The binder covers a surface of bacterial 6,7-dimethyl-8-ribityllumazine synthase formed by two helical stretches and their neighbouring loops, where hydrophobic side chains lie among charged ones. The binder is a 68-residue miniprotein.

Target sequence: MTSPKLLEGEVSARGRRIAIIAARFNDFIVASLLKGALGAWVERGGAASELAVVRVPGAFELPVAARRLAASGRYDALVALGCVIRGDTPHFEYVAGECARGLQLASLETGVPIAFGVLTVDSVEQALERAATTAGNKGGAAMESALEMAGLMARL

Starting binder: GKPIARYTLEEVREAIIDYFGDREPEKREQMLEILDRYIKTGDEKLEELLKQFLEAYPGWEYEIEIIN

Here is the predicted structure of the unmutated complex.
């Protein structure tokens, strides 16, 4: 049986420099996503005082802030948190799509992983369900992905 | 432990109205519909969604209790 060399990222906050960028719009949802991300960070060995949290007005501003932070050389990975609910704007799908595209471009241009914790949902109830503090909180999942990618990138 | 913030059902309603105001009427009504369904059914899932909203409202430094 052949054993290929396996390169995986350890999901650990120890020694990692992470910034969260959290949109203020729909903060009743984003606050819960942020709580989930902070919980995952602490569960994985991070000190709350060592985590940077950056607030921006809305999801549309996430890419420009992420690009600046990623290019700074100060972070191993970023976590982007936001929430867009159908009806917030006549351009709901456009805002969500350009946010995702802008974050991906920022990550590719800088080589810094940016985990996507931005909800795009049809209702307040759906948003609440996906930001619930039980297992499955999308902010926590984004933090876990950021930590894994930070670990992986350190090995590549 | 964490401080506890206790809300009667009417205080939950007032918190929803205060948070969304007249600026976000569609979200206000969606949240009020969740409350009304909770009042009617006692569904624990709906209670958790209301607690999640309330936790964000005063800040996540509080443990939330909804009382009848």
């Amino acid at each position: 049986m052949t054993s290929p060399k396996l390169l995986e990222g350890e999901v650990s906050a120890r020694g990692r420099r992470i910034a969260i960028i959290a949109a203020r719009f729909n903060d009743f949802i984003v606050a819960s996503l942020l709580k989930g991300a902070l919980g995952a960070w602490v569960e994985r060995g991070g000190a709350a005082s060592e985590l940077a949290v950056v607030r921006v007005p809305g999801a549309f501003e996430l890419p420009v802030a992420a690009r600046r932070l990623a290019a700074s050389g100060r972070y191993d990975a970023l976590v982007a948190l936001g929430c867009v609910i159908r009806g917030d704007t006549p351009h709901f799908e456009y805002v969500a799509g350009e946010c995702a595209r802008g974050l991906q471009l920022a990550s590719l241009e800088t080589g810094v992983p940016i985990a996507f914790g931005v909800l795009t949902v049809d209702s307040v109830e759906q948003a609440l369900e996906r930001a619930a503090t039980t297992a499955g909180n999308k902010g926590g999942a984004a933090m876990e992905s950021a930590l894994e990618m930070a670990g992986l990138m350190a090995r590549l | 432990g964490k401080p506890i913030a206790r809300y009667t059902l009417e205080e939950v309603r007032e918190a929803i109205i205060d948070y969304f105001g007249d600026r976000e009427p569609e979200k206000r009504e969606q949240m009020l519909e969740i409350l009304d369904r909770y009042i009617k059914t006692g569904d624990e899932k709906l209670e958790e969604l209301l607690k999640q909203f309330l936790e964000a409202y005063p800040g996540w430094e509080y443990e939330i209790e909804i009382i009848n």

All structures and outcomes here are computed predictions, plausible but not verified by measurement. Each variant makes replacements in the baseline, the best binder so far.

## V12A+E33D+Y57L

Binder residues Val12, Glu33 and Tyr57, one in each helix, make no lasting contact with the target. Does V12A+E33D+Y57L improve recognition?

Yes, predicted recognition improves, and this variant becomes the baseline. The new residues also stay off the target, but binder Trp60 gains contact with target Ala31. The benefit may be indirect, and no single replacement can be credited.

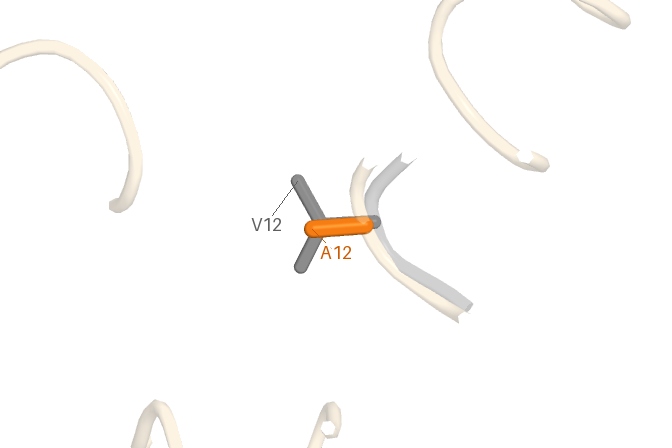
V12A is shown with the old side chain gray and the new one orange; target residues, blue in other close-ups, are too distant to appear. The close-ups each come from a single predicted structure, whose polar contacts are dashed; the description keeps to bonds found in a majority of the models.

## Q30L+F53L

Binder Gln30, in helix 2, touches target Val124 and hydrogen-bonds to its backbone, while Phe53, in helix 3, rests against target Phe28. Does Q30L+F53L raise, lower or preserve binding?

It sharply lowers predicted binding, and the model finds no reliable bound arrangement. Leucine offers neither a hydrogen-bonding side chain nor an aromatic ring, and either loss could matter.

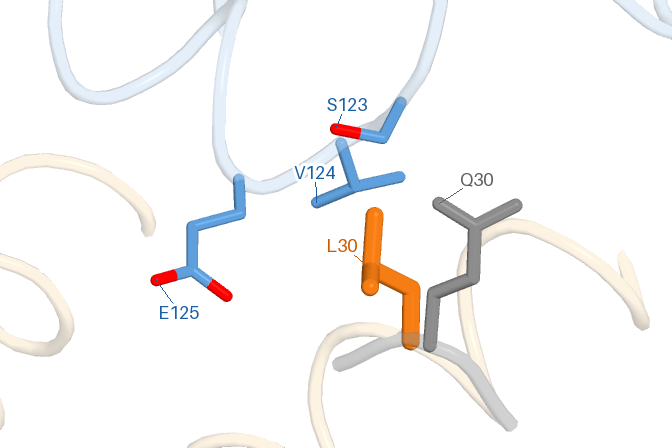
Q30L is overlaid on the baseline's pose beside target Ser123, Val124 and Glu125.

## Y19F+F20H

Tyr19 and Phe20, in binder helix 1, both lie against target Phe28, and the tyrosine hydrogen-bonds to its backbone. What does Y19F+F20H do to the interaction?

It greatly loosens the modelled interaction. Both new rings still reach Phe28, but the hydrogen bond is gone. That loss may contribute, as may placing polar histidine against a hydrophobic ring.

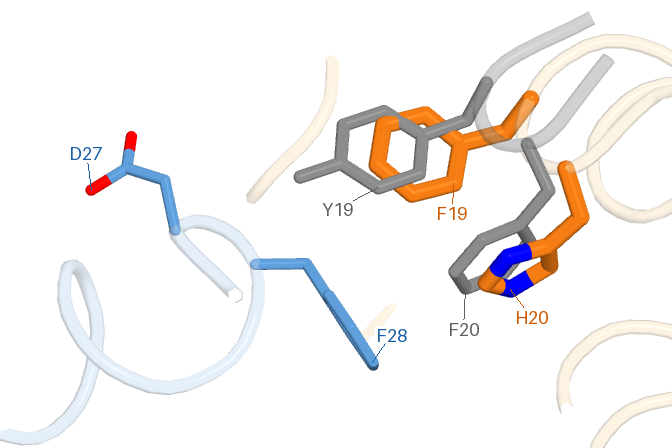
Y19F+F20H is shown with target Asp27 and Phe28.

## K27N+I34H

In binder helix 2, Lys27 forms a salt bridge with target Asp88, hydrogen-bonds to Asn26 and touches Val124. Binder Ile34 meets target Glu125. Does K27N+I34H improve recognition?

No, predicted recognition worsens. Asn27 keeps the Val124 contact but loses Asn26 and offers Asp88 only a hydrogen bond. His34 still meets Glu125, although binder Leu49 no longer does. The missing charge pair is a plausible cost.

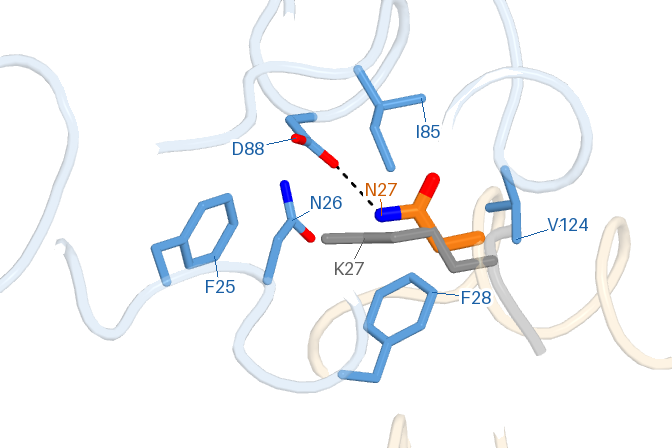
K27N is shown among target Asn26, Asp88 and Val124.

## K2R+F20Y

Binder Lys2 lies in a loop near the similarly charged target Lys35, and binder Phe20 leans on target Phe28. Does K2R+F20Y raise, lower or preserve binding?

It lowers predicted binding substantially. Arg2 retains the charge mismatch, Tyr20 only grazes target Phe28 and Val124, and binder Tyr19 loses its hydrogen bond. As with histidine, a polar ring may fit poorly at position 20.

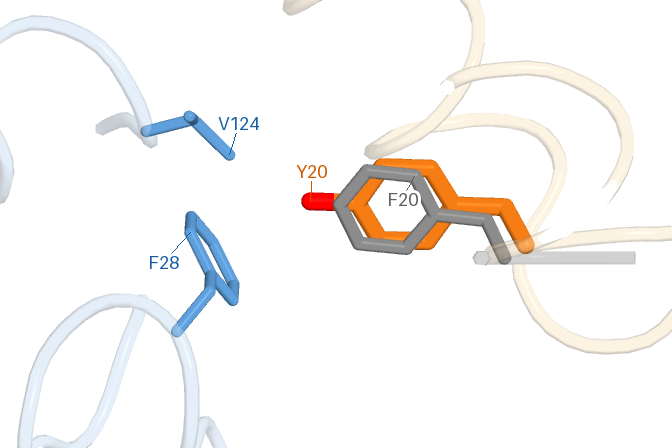
F20Y appears beside target Phe28 and Val124.

## Q52M+W60F

Gln52, in binder helix 3, touches target Leu128 and hydrogen-bonds to the backbones of Leu128 and Ala131. Trp60, in a binder loop, covers target Ala31, Leu34, Lys35 and Leu38 and hydrogen-bonds to Ala31's backbone. What does Q52M+W60F do to the interaction?

Nothing notable; the predicted interaction holds, and the baseline is kept. Met52 contacts target Leu128, Ala131 and Ala132, while Phe60 contacts Ala31, Ser32 and Lys35. Nonpolar packing may offset the lost hydrogen bonds.

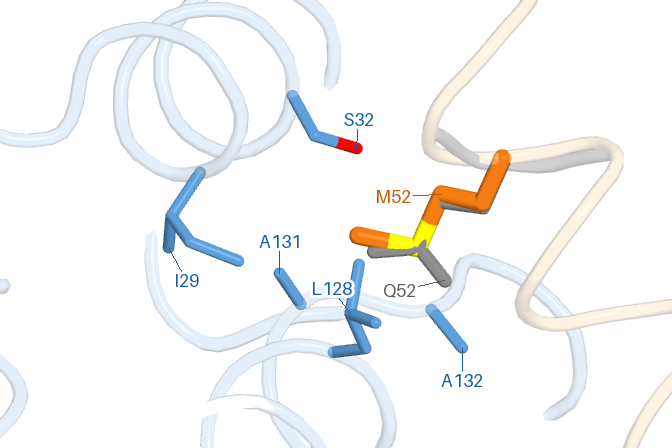
Q52M is shown with target Leu128, Ala131 and Ala132.

## K2V+E24V+E55L

Binder Lys2 sits near target Lys35, with which Glu55 of binder helix 3 forms a salt bridge. Glu24, in a binder loop, brushes target Phe25. Does K2V+E24V+E55L improve recognition?

No, computed recognition worsens. Neither valine engages the target, Leu55 touches Lys35 without pairing its charge, and binder Trp60 loses its packing against Ala31 and Lys35. These losses may outweigh any relief from repulsion.

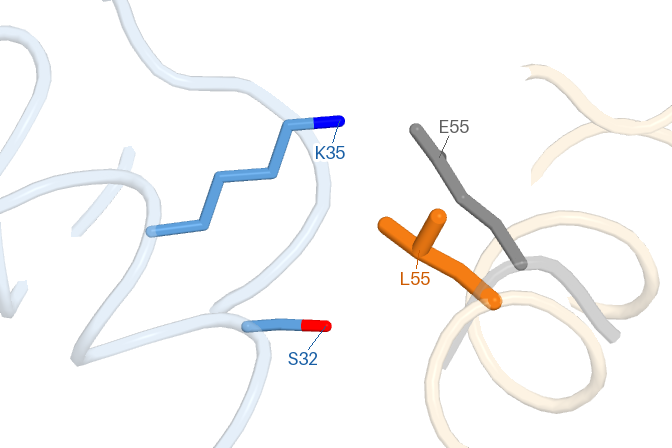
E55L appears beside target Ser32 and Lys35.

## Y19F+R37W+F53W

Binder Tyr19 and Phe53 contact target Phe28, the former also through a hydrogen bond, while Arg37, in helix 2, pairs with target Glu125. Does Y19F+R37W+F53W raise, lower or preserve binding?

It lowers predicted binding severely, leaving the binder's placement uncertain. The replacements remove a hydroxyl and a positive charge and may crowd Phe28, but their effects cannot be separated.

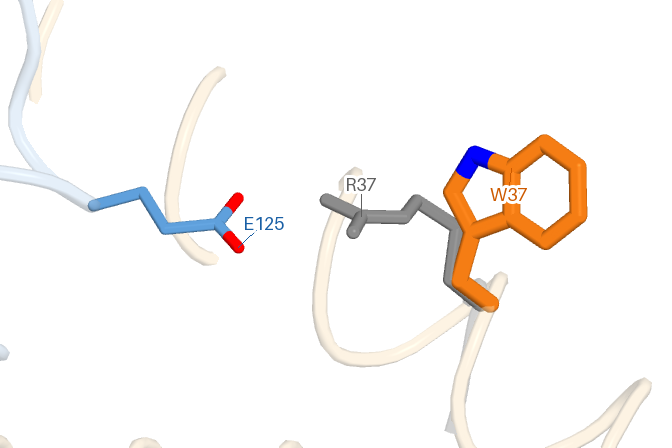
R37W is overlaid on the baseline's pose beside target Glu125.

## M31Y+R37K+Q52R

Binder Met31, in helix 2, and Gln52 both touch target Leu128. Gln52 also bonds to the target backbone, and binder Arg37 pairs with target Glu125. What does M31Y+R37K+Q52R do to the interaction?

It loosens the predicted interaction drastically, and no dependable complex emerges. Lysine conserves the charge, so bulkier side chains around Leu128 are a reasonable, though unproven, suspect.

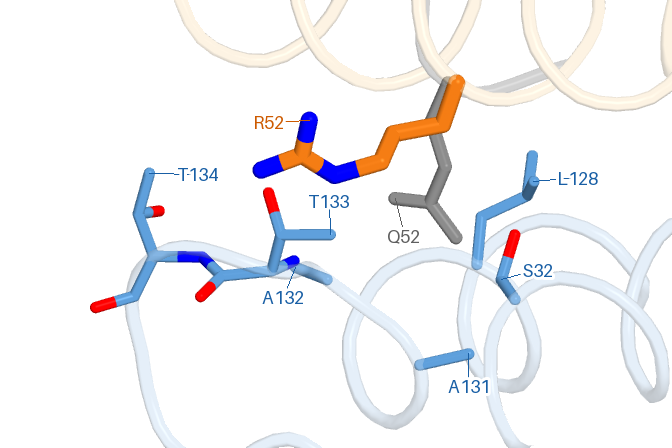
Q52R is overlaid on the baseline's pose near target Leu128, Ala131 and Ala132.

## E26N+A56F

Glu26, in binder helix 2, skims target Gly87, and Ala56, in helix 3, touches target Phe28. Does E26N+A56F improve recognition?

Yes, predicted recognition improves, making this the baseline. Asn26 of the binder has no stable partner, but Phe56 spreads across target Asp27, Phe28 and Ala31. Binder Lys27 now reaches Phe28 too, although Tyr19 loses its hydrogen bond. The larger ring probably fills space that alanine leaves open.

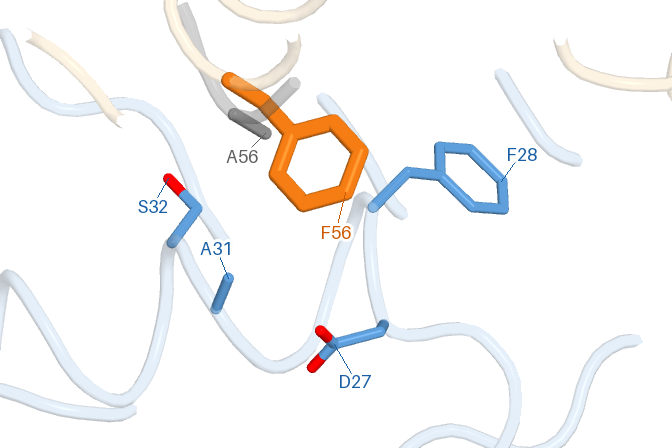
A56F is shown with target Asp27, Phe28, Ala31 and Ser32.

## K27Q+Q52M

Binder Lys27 pairs with target Asp88 and contacts Asn26, Phe28 and Val124; binder Gln52 bonds to the target backbone at Leu128 and Ala131. Does K27Q+Q52M raise, lower or preserve binding?

It lowers expected binding. Gln27 keeps the same partners, with a hydrogen bond replacing the salt bridge, and Met52 again trades hydrogen bonds for packing. Since Q52M is tolerated alongside W60F, the lost charge is the likelier cause.

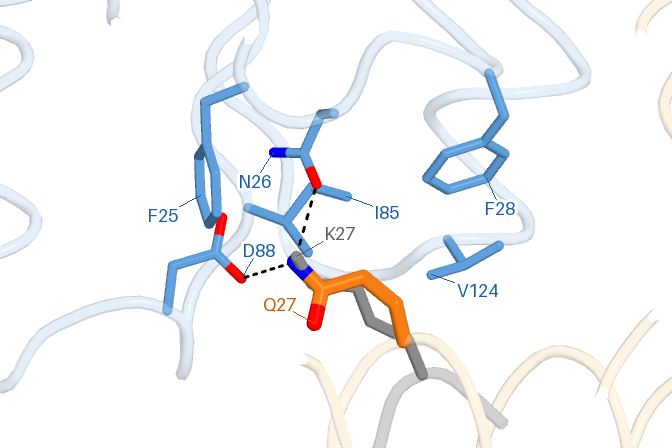
K27Q appears among target Asn26, Phe28, Asp88 and Val124.

## I34A+R37Q

Binder Ile34 lies against target Glu125, while binder Arg37 complements that residue's charge. What does I34A+R37Q do to the interaction?

It loosens the modelled interaction. Neither new residue holds a target contact. Binder Tyr19 regains its hydrogen bond and Met31 reaches target Val124, but apparently these cannot make up for the losses at Glu125.

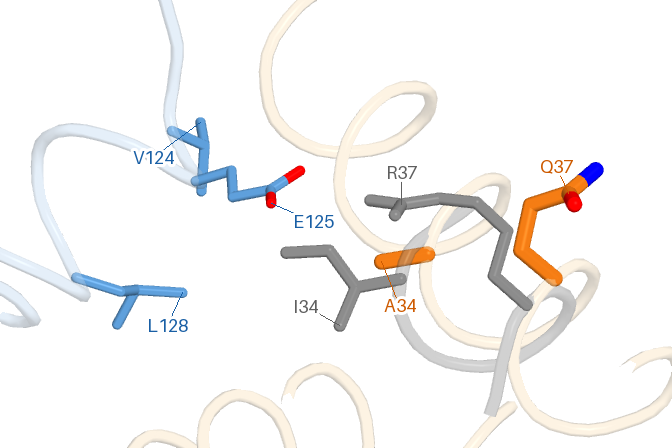
I34A+R37Q is shown with target Val124, Glu125 and Leu128.

## K2D+Y19M+L49F

Binder Lys2 neighbours target Lys35, Tyr19 touches target Phe28, and Leu49, in helix 3, spans target Glu125, Leu128 and Glu129. Does K2D+Y19M+L49F improve recognition?

No, predicted recognition worsens. Asp2 finds no salt bridge, and Met19 lets go of Phe28. Phe49 keeps leucine's partners, but binder Met31 shifts from target Leu128 to Val124. Thinner packing around Phe28 and Leu128 may be responsible.

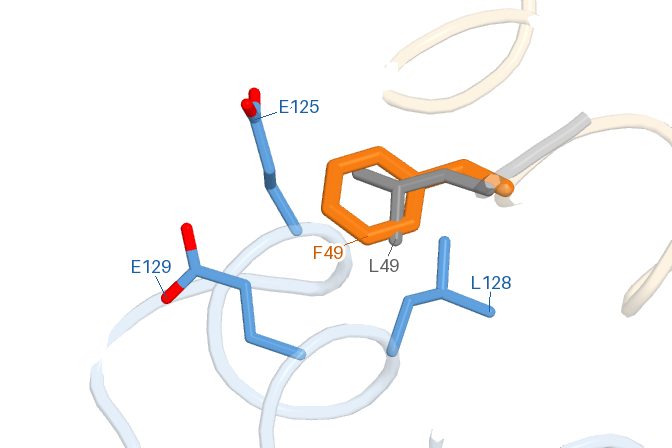
L49F appears beside target Glu125, Leu128 and Glu129.

## L49R+F56N

Binder Leu49 rests on target Glu125, Leu128 and Glu129, and binder Phe56 on target Asp27, Phe28 and Ala31. Does L49R+F56N raise, lower or preserve binding?

It lowers computed binding, even though Arg49 forms a salt bridge with Glu125 and Asn56 hydrogen-bonds to target Ser32, Lys35 and the Phe28 backbone. Binder Lys27 and Trp60 both lose some packing. Exposed polar bonds compete with water and probably repay less than hydrophobic burial.

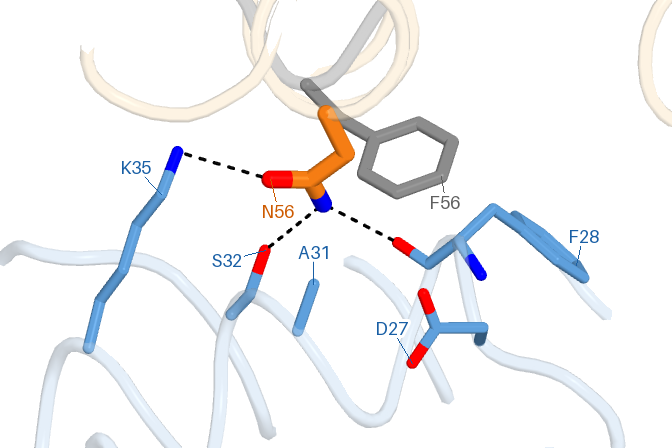
F56N is shown with target Phe28, Ala31, Ser32 and Lys35.

## E61K+E63K

Binder Glu61, in a loop, and Glu63, in the following strand, have no persistent target contacts. What does E61K+E63K do to the interaction?

It tightens the predicted interaction, and the variant becomes the baseline. Neither lysine settles against the target, so contacts do not explain the gain. A less negative binder might better suit this site's acidic residues.

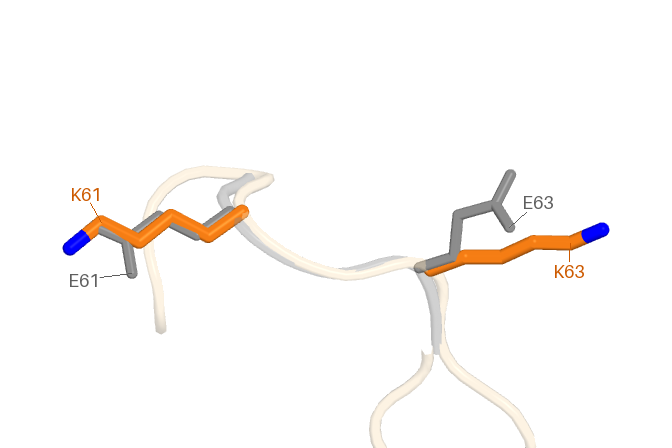
E61K+E63K is shown with no target residue near enough to draw.

## K27L+W60S

Binder Lys27 pairs with target Asp88, bonds to Asn26 and touches Phe28 and Val124. Binder Trp60 covers target Ala31, Ser32 and Lys35. Does K27L+W60S improve recognition?

No, modelled recognition worsens. Leu27 touches target Ile85, Asp88 and Val124 without polar bonds, Ser60 scarcely reaches Lys35, and binder Glu24 now lies near the likewise negative Asp88. Poorer charge matching and lost packing may both contribute.

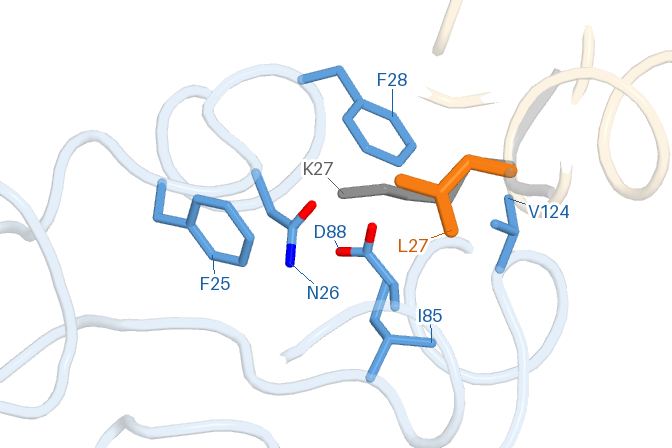
K27L appears among target Asn26, Ile85, Asp88 and Val124.

## L49I+W60N

Binder Leu49 spans target Glu125, Leu128 and Glu129, while binder Trp60 lies over target Ala31, Ser32 and Lys35. Does L49I+W60N raise, lower or preserve binding?

It greatly lowers predicted binding. Ile49 loses Glu125, and Asn60 makes no sustained contact. Together with the phenylalanine and serine variants, this suggests that position 60 needs a large ring, though isoleucine's branching may also hurt.

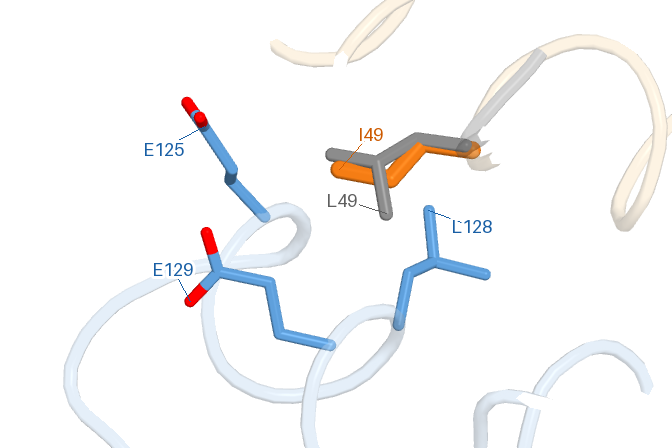
L49I is shown with target Glu125, Leu128 and Glu129.

## Q52M+F56A

Binder Gln52 bonds to the target backbone at Leu128 and Ala131, and binder Phe56 covers target Asp27, Phe28 and Ala31. What does Q52M+F56A do to the interaction?

It loosens the predicted interaction by a wide margin. Met52 packs as in earlier variants, but Ala56 reaches only Phe28, which binder Lys27 no longer touches. Given methionine's earlier tolerance, the missing ring probably explains most of the loss.

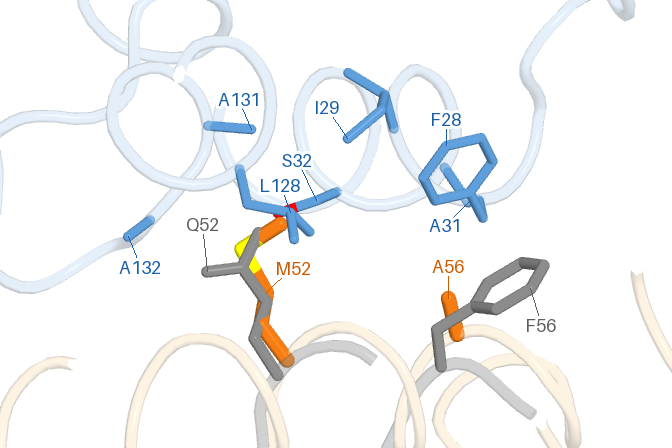
Q52M+F56A is shown with target Phe28, Ala31, Leu128, Ala131 and Ala132.

## The resulting binder

The best design carries V12A+E33D+Y57L, E26N+A56F and E61K+E63K, and is predicted to bind far better than the starting binder, with a confidently modelled interface.

Final sequence: GKPIARYTLEEAREAIIDYFGDREPNKREQMLDILDRYIKTGDEKLEELLKQFLEFLPGWKYKIEIIN

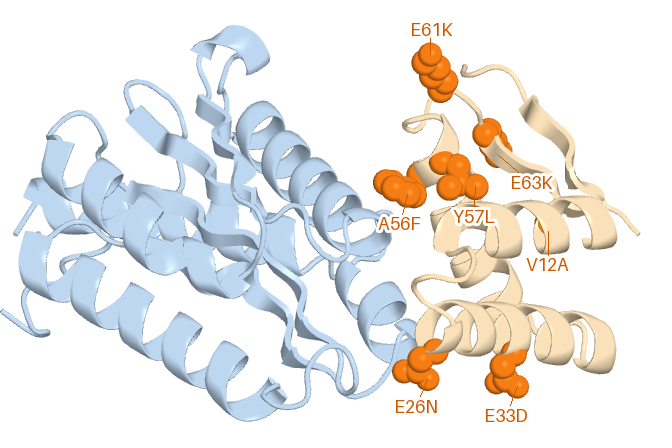
The whole final complex shows the target in pale blue and the binder in pale orange, with side chains that differ from the start as orange spheres.

Because replacements come in groups, preferences at single positions remain inferences. The predictions favor an aromatic cluster around target Phe28, supplied by binder Tyr19, Phe20, Phe53 and Phe56, and a tryptophan or phenylalanine at position 60 over target Ala31 and Lys35. Around target Leu128, they favor keeping binder Met31 and Leu49, with glutamine or possibly methionine at 52. Binder Gln30 adds a hydrogen bond to the target's Val124 backbone, and Ile34 packs against target Glu125.

They also favor positive partners for the target's acids: binder Lys27 for Asp88 and Arg37 for Glu125, joined in the final model by Lys45 for Glu129. Lysines at 61 and 63 appear to help without direct contact. The changes to avoid, by these predictions, are neutralizing the binder's salt-bridging residues, putting polar rings at position 20, crowding target Leu128, and exchanging the rings at 56 and 60 for small or polar side chains.